# Substitutions in a minibinder against a PhnB-like protein

The target, a PhnB-like domain-containing protein from Bacteroidota: MKLNPYLNFDGNCEEAINFYADVLAGEIKMLMRFDQMPPDTCKIDDSLKDKVMHATLEFGDGNTMLFSDSGASGFVQGTNAHMSLNIPEEEEAEKVFMSLLEGGTETMPFGPVFWGGKFGMLTDKFGIQWMVSSVH

The starting binder, 86 residues long: QRRLLNAAQRRAVRQRGRRAVRFLKRLRREADDDDDDDDDDFFDLEALQQVAVLLDDALEEYGLGDLDQQDIIRAFWDGFAEVRNQ

Predicted starting complex, target first:
């Protein structure tokens, strides 16, 4: 049994996956655009033709995230889900936190916590919510 | 840097494209009793994205994830197009 997050965007998915690939030292394993489908396969707005129909990013020890620009038809950004990263190396965890935070909003500063290590929370510039911890 | 598909891998990926059309047509029949599978019928985007997820799972299962992704995408849609017009 595996769980893979599926993240939706409204036209900026390619920018987002490149950003996460850089921050997480990940590899884009698949990036399929809407205009790669055969003619007359799916009715799509012309504005989506060169956008991401489906993409896959792999990083770390067997983590996979899935991506698409399928959110344009009415998704609502919520507050009830977070991507949670545990990065045992404290310096790396802080670097990843600060990189994810670029252009975003810090919702809890990355700092020491009573159970040991450091923890922080943010919403990134694409509206994705993150928790980052350095617990060994 | 990534390698293109060899003949056997290309056949397997094309077969998945063919199977995707049959799956999507079956799904449409079960969800709606429009009997006519017109050649110009469009598939729902969400159903096509489910097919893309299944393609990703298959690539991992058969160890094809390190091959050239554009060659895989091309082979998949070639198989799809092959049976779409049947």
């Amino acid at each position: 049994m595996k769980l893979n997050p599926y993240l939706n965007f409204d036209g900026n998915c390619e920018e987002a996956i490149n950003f996460y690939a850089d921050v997480l030292a990940g590899e884009i394993k698949m990036l399929m655009r809407f205009d790669q489908m055969p003619p007359d396969t799916c009715k799509i707005d012309d504005s989506l033709k060169d956008k991401v129909m489906h993409a896959t990013l792999e990083f770390g020890d067997g983590n996979t995230m899935l991506f698409s620009d399928s959110g344009a038809s009415g998704f609502v950004q919520g507050t009830n889900a977070h991507m949670s990263l545990n990065i045992p190396e404290e310096e790396e965890a802080e670097k990843v936190f600060m990189s994810l935070l670029e252009g975003g909003t810090e919702t809890m500063p990355f700092g020491p916590v009573f159970w040991g290590g450091k923890f922080g929370m943010l919403t990134d510039k694409f509206g994705i919510q993150w928790m980052v911890s350095s617990v060994h | 840097q990534r390698r293109l598909l060899n003949a056997a891998q290309r056949r397997a990926v094309r077969q998945r494209g063919r199977r995707a059309v049959r799956f999507l047509k079956r799904l449409r029949r079960e969800a709606d009793d429009d009997d006519d599978d017109d050649d110009d019928d469009f598939f729902d985007l969400e159903a096509l994205q489910q097919v893309a997820v299944l393609l990703d799972d298959a690539l991992e299962e058969y160890g094809l994830g390190d091959l050239d992704q554009q060659d895989i995408i091309r082979a998949f849609w070639d198989g799809f197009a092959e049976v779409r017009n049947q």

The site combines the target's strands, including Met30, Met32, Met53 and His54, with a short helix and a loop running from Met37 to Ile44. The binder meets it mainly through helices 2 and 3 and the loop preceding helix 2.

All structures and binding changes here are computed, not measured. Each trial alters the best design so far, called the parent sequence.

## Trial 1: Gln49→Asp + Leu59→Met

As for Gln49→Asp + Leu59→Met, the binder is predicted to bind about as well as before. In helix 2, Asp49 trades a hydrogen bond to the target's Met53 backbone for bonds to its Tyr6 and Ser70, while Met59 settles against target Met30. Gains and losses may cancel, and the parent sequence stays.

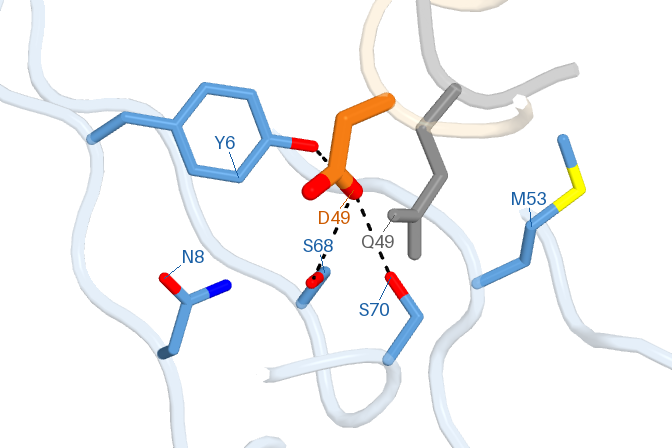
Gln49→Asp near target Tyr6, Met53 and Ser70, with the old side chain gray, the new one orange and target residues blue. Throughout, dashed lines are the polar contacts of just the one model drawn; some don't hold up in repeat predictions, and the text doesn't count them.

## Trial 2: Leu48→Arg + Ile73→Arg

My guess is that Leu48→Arg + Ile73→Arg greatly weakens predicted binding. Leu48 rests on target Thr41 and Cys42, and helix 3's Ile73 on target Met30, Met32 and Gln36. The variant has no reliable placement and is dropped. Charged side chains probably suit these largely nonpolar patches poorly.

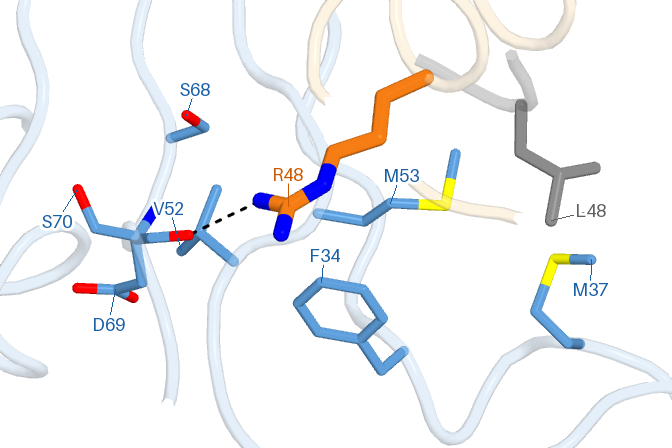
Leu48→Arg with target Phe34, Met37 and Met53.

## Trial 3: Phe42→Glu + Phe43→Met + Gln49→Val

It seems that Phe42→Glu + Phe43→Met + Gln49→Val is unfavorable to modelled binding. Phe42 lies along the target loop from Asp40 to Lys43, whereas Glu42 only grazes Lys43. Met43 loses the backbone hydrogen bond to target Thr41, and Val49 the bond to target Met53. A looser hold on the loop may contribute. The parent sequence stays.

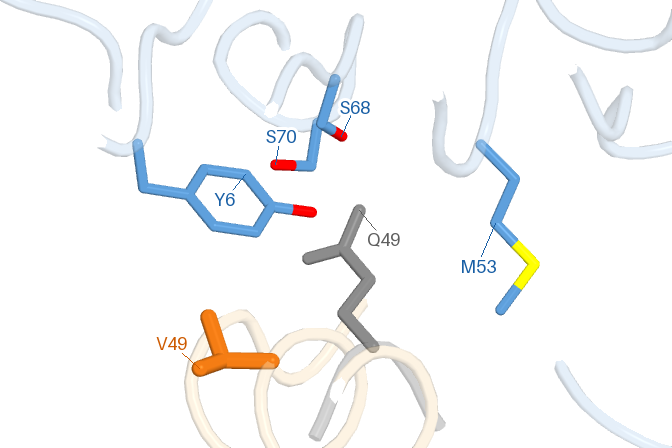
Gln49→Val with target Tyr6, Met53, Ser68 and Ser70.

## Trial 4: Phe43→Met + Leu45→Ala + Asp56→Glu

With Phe43→Met + Leu45→Ala + Asp56→Glu, the binder is expected to bind far worse. No dependable complex emerges, so the set is discarded. Alanine may be too short to replace Leu45 against target Phe34 and Cys42, and glutamate too long to reproduce Asp56's hydrogen bonds to target His54 and Thr56.

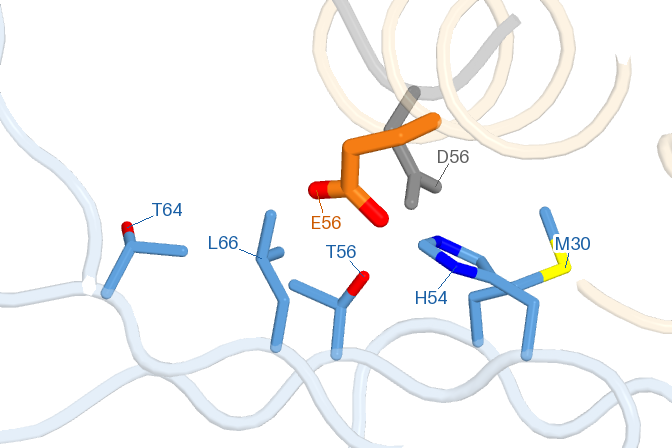
Asp56→Glu near target His54 and Thr56, with the variant laid onto the earlier design's pose.

## Trial 5: Leu55→Asn + Gln70→Lys

My reading is that Leu55→Asn + Gln70→Lys weakens predicted binding. Leu55 only brushes target Met30 and Met32, while Asn55 lies against target Thr56. Lys70 gives up the hydrogen bond to target Gln36, and the binder's Asp56 loses its bonds too. These polar losses could explain the decline. Neither substitution is kept.

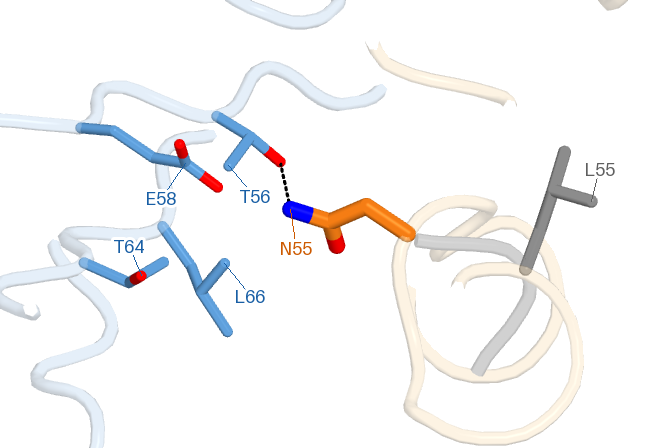
Leu55→Asn near target Thr56, Glu58 and Leu66, with the old binder laid onto the new pose.

## Trial 6: Phe42→Tyr + Leu55→Phe + Ile73→Phe

It seems that Phe42→Tyr + Leu55→Phe + Ile73→Phe is strongly unfavorable to computed binding. All three side chains grow, and the latter two replace residues facing the target's Met30 and Met32. Crowding is plausible, but the structure is too uncertain to show it. The parent sequence stands.

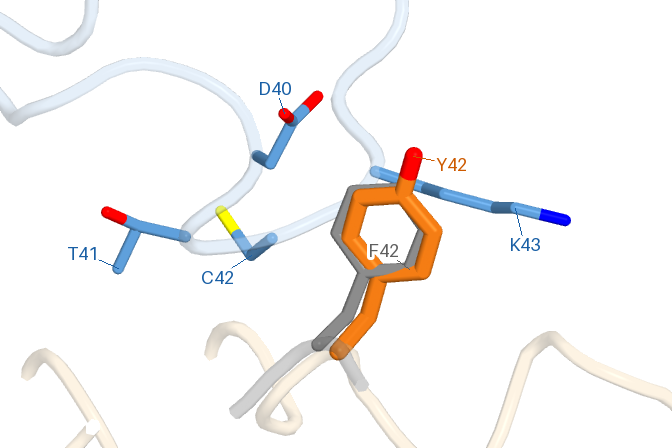
Phe42→Tyr with target Asp40, Thr41, Cys42 and Lys43.

## Trial 7: Gln69→Val + Arg84→Lys

As for Gln69→Val + Arg84→Lys, predicted binding ends up about the same. Val69 still touches target Met30 but cannot hydrogen-bond to the target's Leu31 backbone. Lys84 exchanges a bond to the target's Asp40 backbone for contact with its Thr41. Neither bond appears essential, and the pair is not kept.

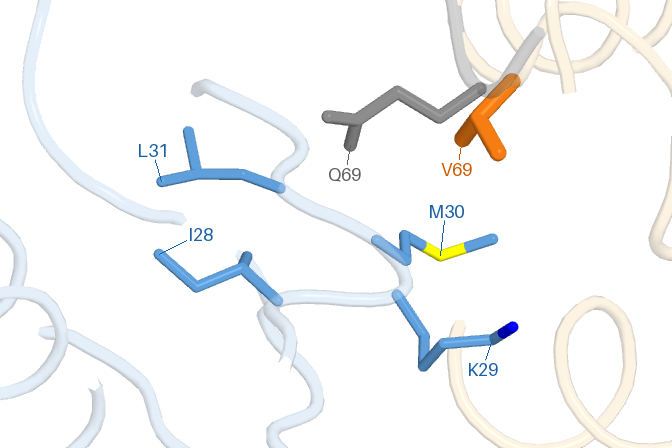
Gln69→Val with target Lys29, Met30 and Leu31.

## Trial 8: Asp41→Gln + Phe42→Lys

My guess is that Asp41→Gln + Phe42→Lys leaves modelled binding essentially unchanged. Gln41 loses only a marginal contact. Lys42 covers the same target loop residues as phenylalanine and adds a salt bridge to target Asp40, suggesting that this position needs no aromatic ring. The parent sequence stays.

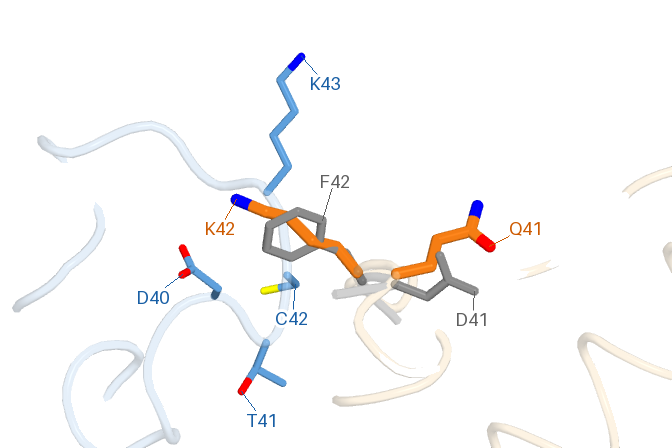
Asp41→Gln + Phe42→Lys with target Asp40, Thr41, Cys42 and Lys43.

## Trial 9: Phe43→Leu + Gln70→Glu

It seems that Phe43→Leu + Gln70→Glu is unfavorable to predicted binding. Leu43 preserves the backbone bond to target Thr41, but Glu70, like Lys70 earlier, loses target Gln36. The neutral amide of Gln70 may suit this partner better than either charge, although neither trial isolates it. The pair is dropped.

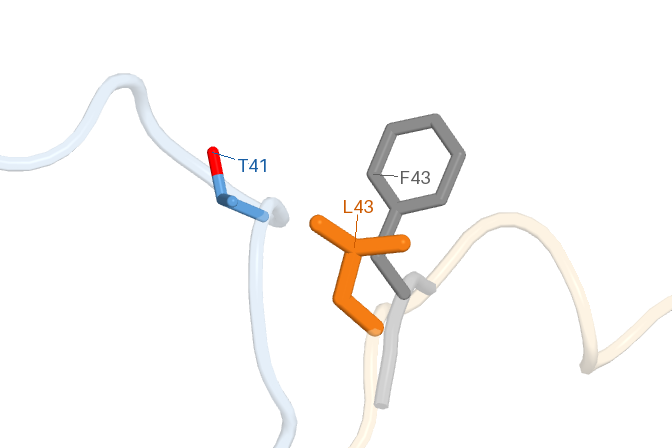
Phe43→Leu with target Thr41.

## Trial 10: Phe42→Tyr + Glu60→Asn + Gly65→Trp

With Phe42→Tyr + Glu60→Asn + Gly65→Trp, the binder is expected to bind much as before. Tyr42 retains most loop contacts, shifting suspicion in trial 6 toward Phe55 or Phe73. Asn60 loses the salt bridge to target Lys2. Trp65 replaces a backbone bond to target Lys29 with packing against Lys29 and Met30, perhaps compensating. Nothing is carried forward.

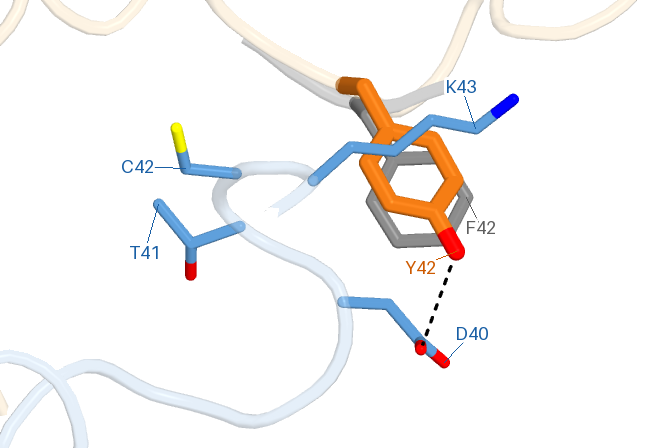
Phe42→Tyr beside target Asp40, Cys42 and Lys43.

## Trial 11: Leu45→Phe + Gln49→Met

My reading is that Leu45→Phe + Gln49→Met weakens computed binding. Phe45 keeps target Phe34 but leaves Cys42 for Ser70. Met49 rests on target Tyr6 without the hydrogen bonds that glutamine or aspartate makes. Either a poorer fit or lost polarity could be responsible. The parent sequence stays.

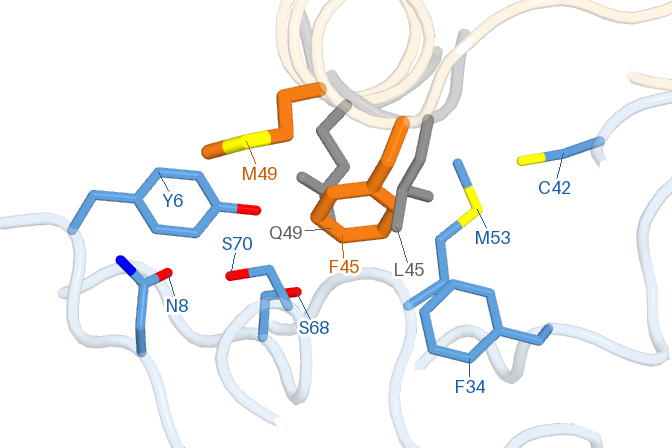
Leu45→Phe + Gln49→Met with target Tyr6, Phe34, Cys42 and Ser70.

## Trial 12: Ala52→Leu + Arg84→Lys

It seems that Ala52→Leu + Arg84→Lys is favorable to predicted binding. Leu52 keeps alanine's contacts with target Met53 and His54 and also reaches Met32, plausibly filling nonpolar space. Lys84 touches target Thr41 and bonds to the target's Pro39 backbone instead of Asp40. Its earlier appearance in a neutral pair points toward Leu52 without proving it. Both enter the parent sequence.

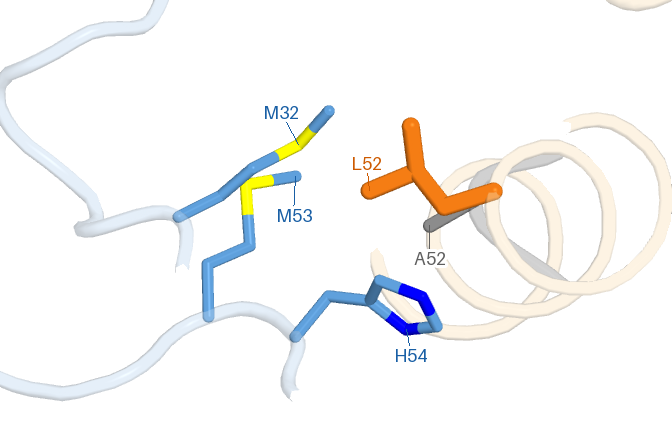
Ala52→Leu with target Met32, Met53 and His54.

## Trial 13: Phe43→Tyr + Gln49→Ala + Leu52→Ile

As for Phe43→Tyr + Gln49→Ala + Leu52→Ile, the binder is predicted to bind far worse. Ala49 cannot make glutamine's bond to target Met53, and isoleucine, branching closer to the backbone, may fit position 52 poorly. Without a trustworthy structure, neither these effects nor that of Tyr43 can be checked. The set is discarded.

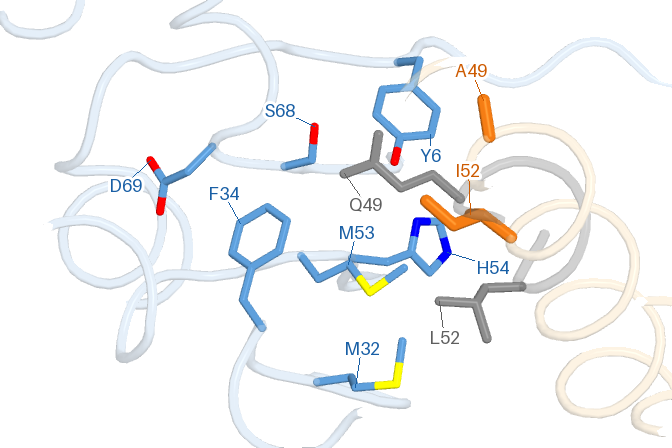
Gln49→Ala + Leu52→Ile with target Tyr6, Met32, Met53 and His54.

## Trial 14: Gln69→Leu + Ile73→Val

My guess is that Gln69→Leu + Ile73→Val weakens modelled binding. In the current parent sequence, Gln69 bonds to the backbone of target Ile28 and Lys29, where Leu69 offers only packing. The shorter Val73 keeps target Met32 but loses Met30 and Gln36. Since a nonpolar residue was tolerated at 69 earlier, Val73 is the likelier cause. Neither is kept.

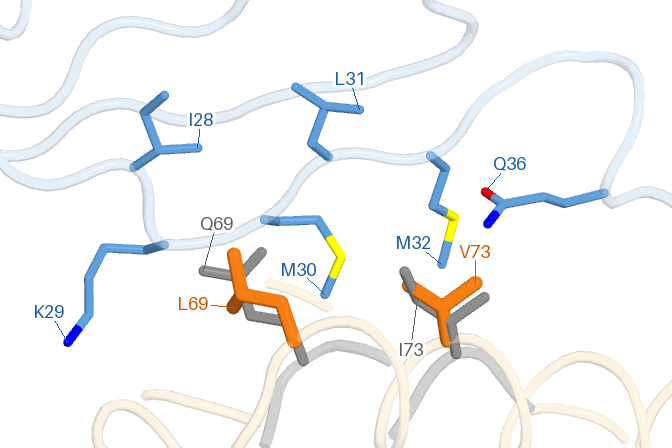
Gln69→Leu + Ile73→Val with target Lys29, Met30, Met32 and Gln36.

## Trial 15: Asp39→Asn + Phe42→Val + Gln69→Asp

It seems that Asp39→Asn + Phe42→Val + Gln69→Asp is favorable to computed binding. Asn39 merely grazes target Lys43, and Val42 retains only target Cys42. Asp69 rests on target Met30 and bonds to the Leu31 backbone, while the binder's Arg2 gains bonds to the backbone of target Ile28 and Lys29. This rearrangement may explain the gain, though no substitution is isolated. All three enter the parent sequence.

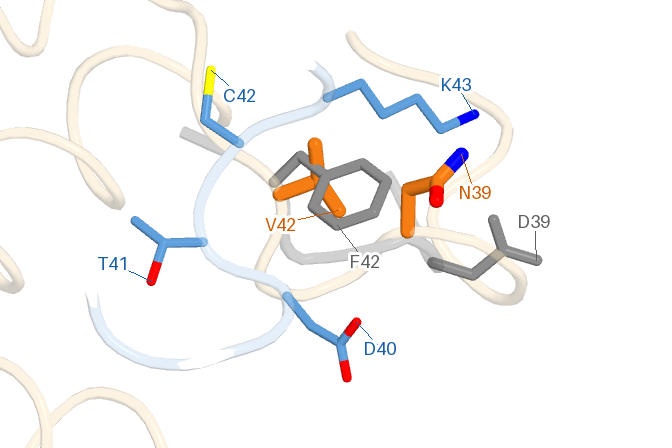
Asp39→Asn + Phe42→Val with target Asp40, Thr41, Cys42 and Lys43.

## Trial 16: Ala12→Leu + Arg16→Phe + Gln49→Lys

With Ala12→Leu + Arg16→Phe + Gln49→Lys, the binder is expected to bind about as well as before. Positions 12 and 16, in helix 1, make no lasting target contact either way. Lys49 swaps the bond to target Met53 for bonds to target Ser68 and the Asp69 backbone, apparently an even exchange. The parent sequence stays.

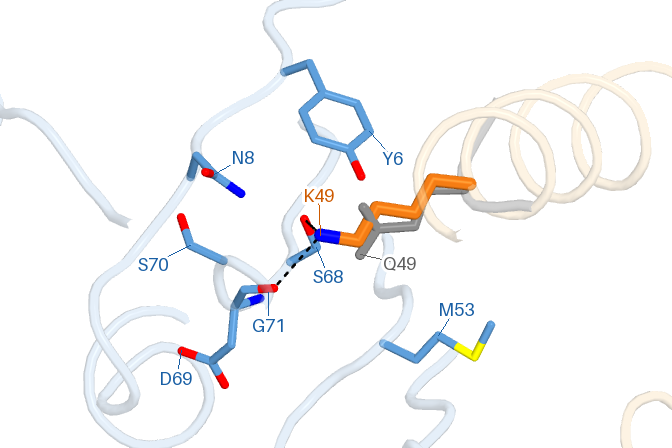
Gln49→Lys with target Met53, Ser68 and Asp69.

## The best design

The design from trial 15 is the best overall, with a confidently modelled interface and far better predicted binding than the start. It carries Asp39→Asn + Phe42→Val + Ala52→Leu + Gln69→Asp + Arg84→Lys.

Its sequence: QRRLLNAAQRRAVRQRGRRAVRFLKRLRREADDDDDDDNDDVFDLEALQQVLVLLDDALEEYGLGDLDDQDIIRAFWDGFAEVKNQ

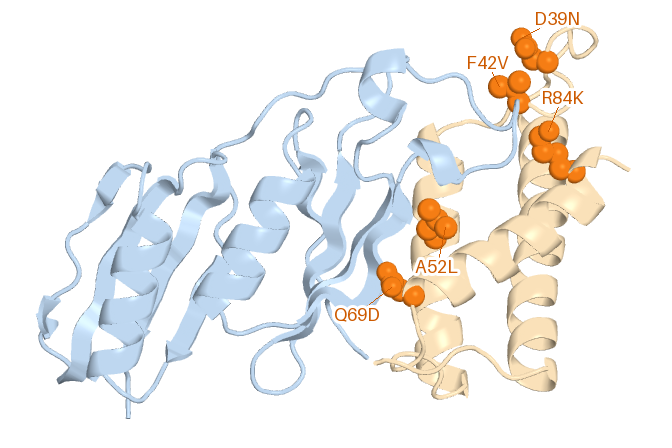
The whole final complex, with the target pale blue, the binder pale orange and side chains that differ from the start as orange spheres.

## What this target wants from a binder

The predictions favor a closely fitted nonpolar center. The binder's Leu45, Leu48, Leu52, Ile73 and Trp77 cover the target's Met30, Met32, Phe34, Cys42 and Met53, while Phe80 and Ala81 meet target Pro38. Trp77, Phe80 and Ala81 were never varied, so their role is inferred from contacts alone.

Around this center, the predictions favor hydrogen bonding: Asp56 to target His54, Gln70 to target Gln36, Asp69 to the target's Leu31 backbone, and the backbone of Phe43 to target Thr41. Position 49 does best with a polar side chain such as glutamine, aspartate or lysine. Position 42 is more forgiving, accepting phenylalanine, tyrosine, lysine or valine.

Because substitutions always came in groups, the cautions are tentative. The predictions argue against charge at 48, 70 or 73, larger or smaller residues at 45 or 73, nonpolar residues at 49, glutamate at 42 or 56, isoleucine at 52, and replacing Phe43 or Leu55.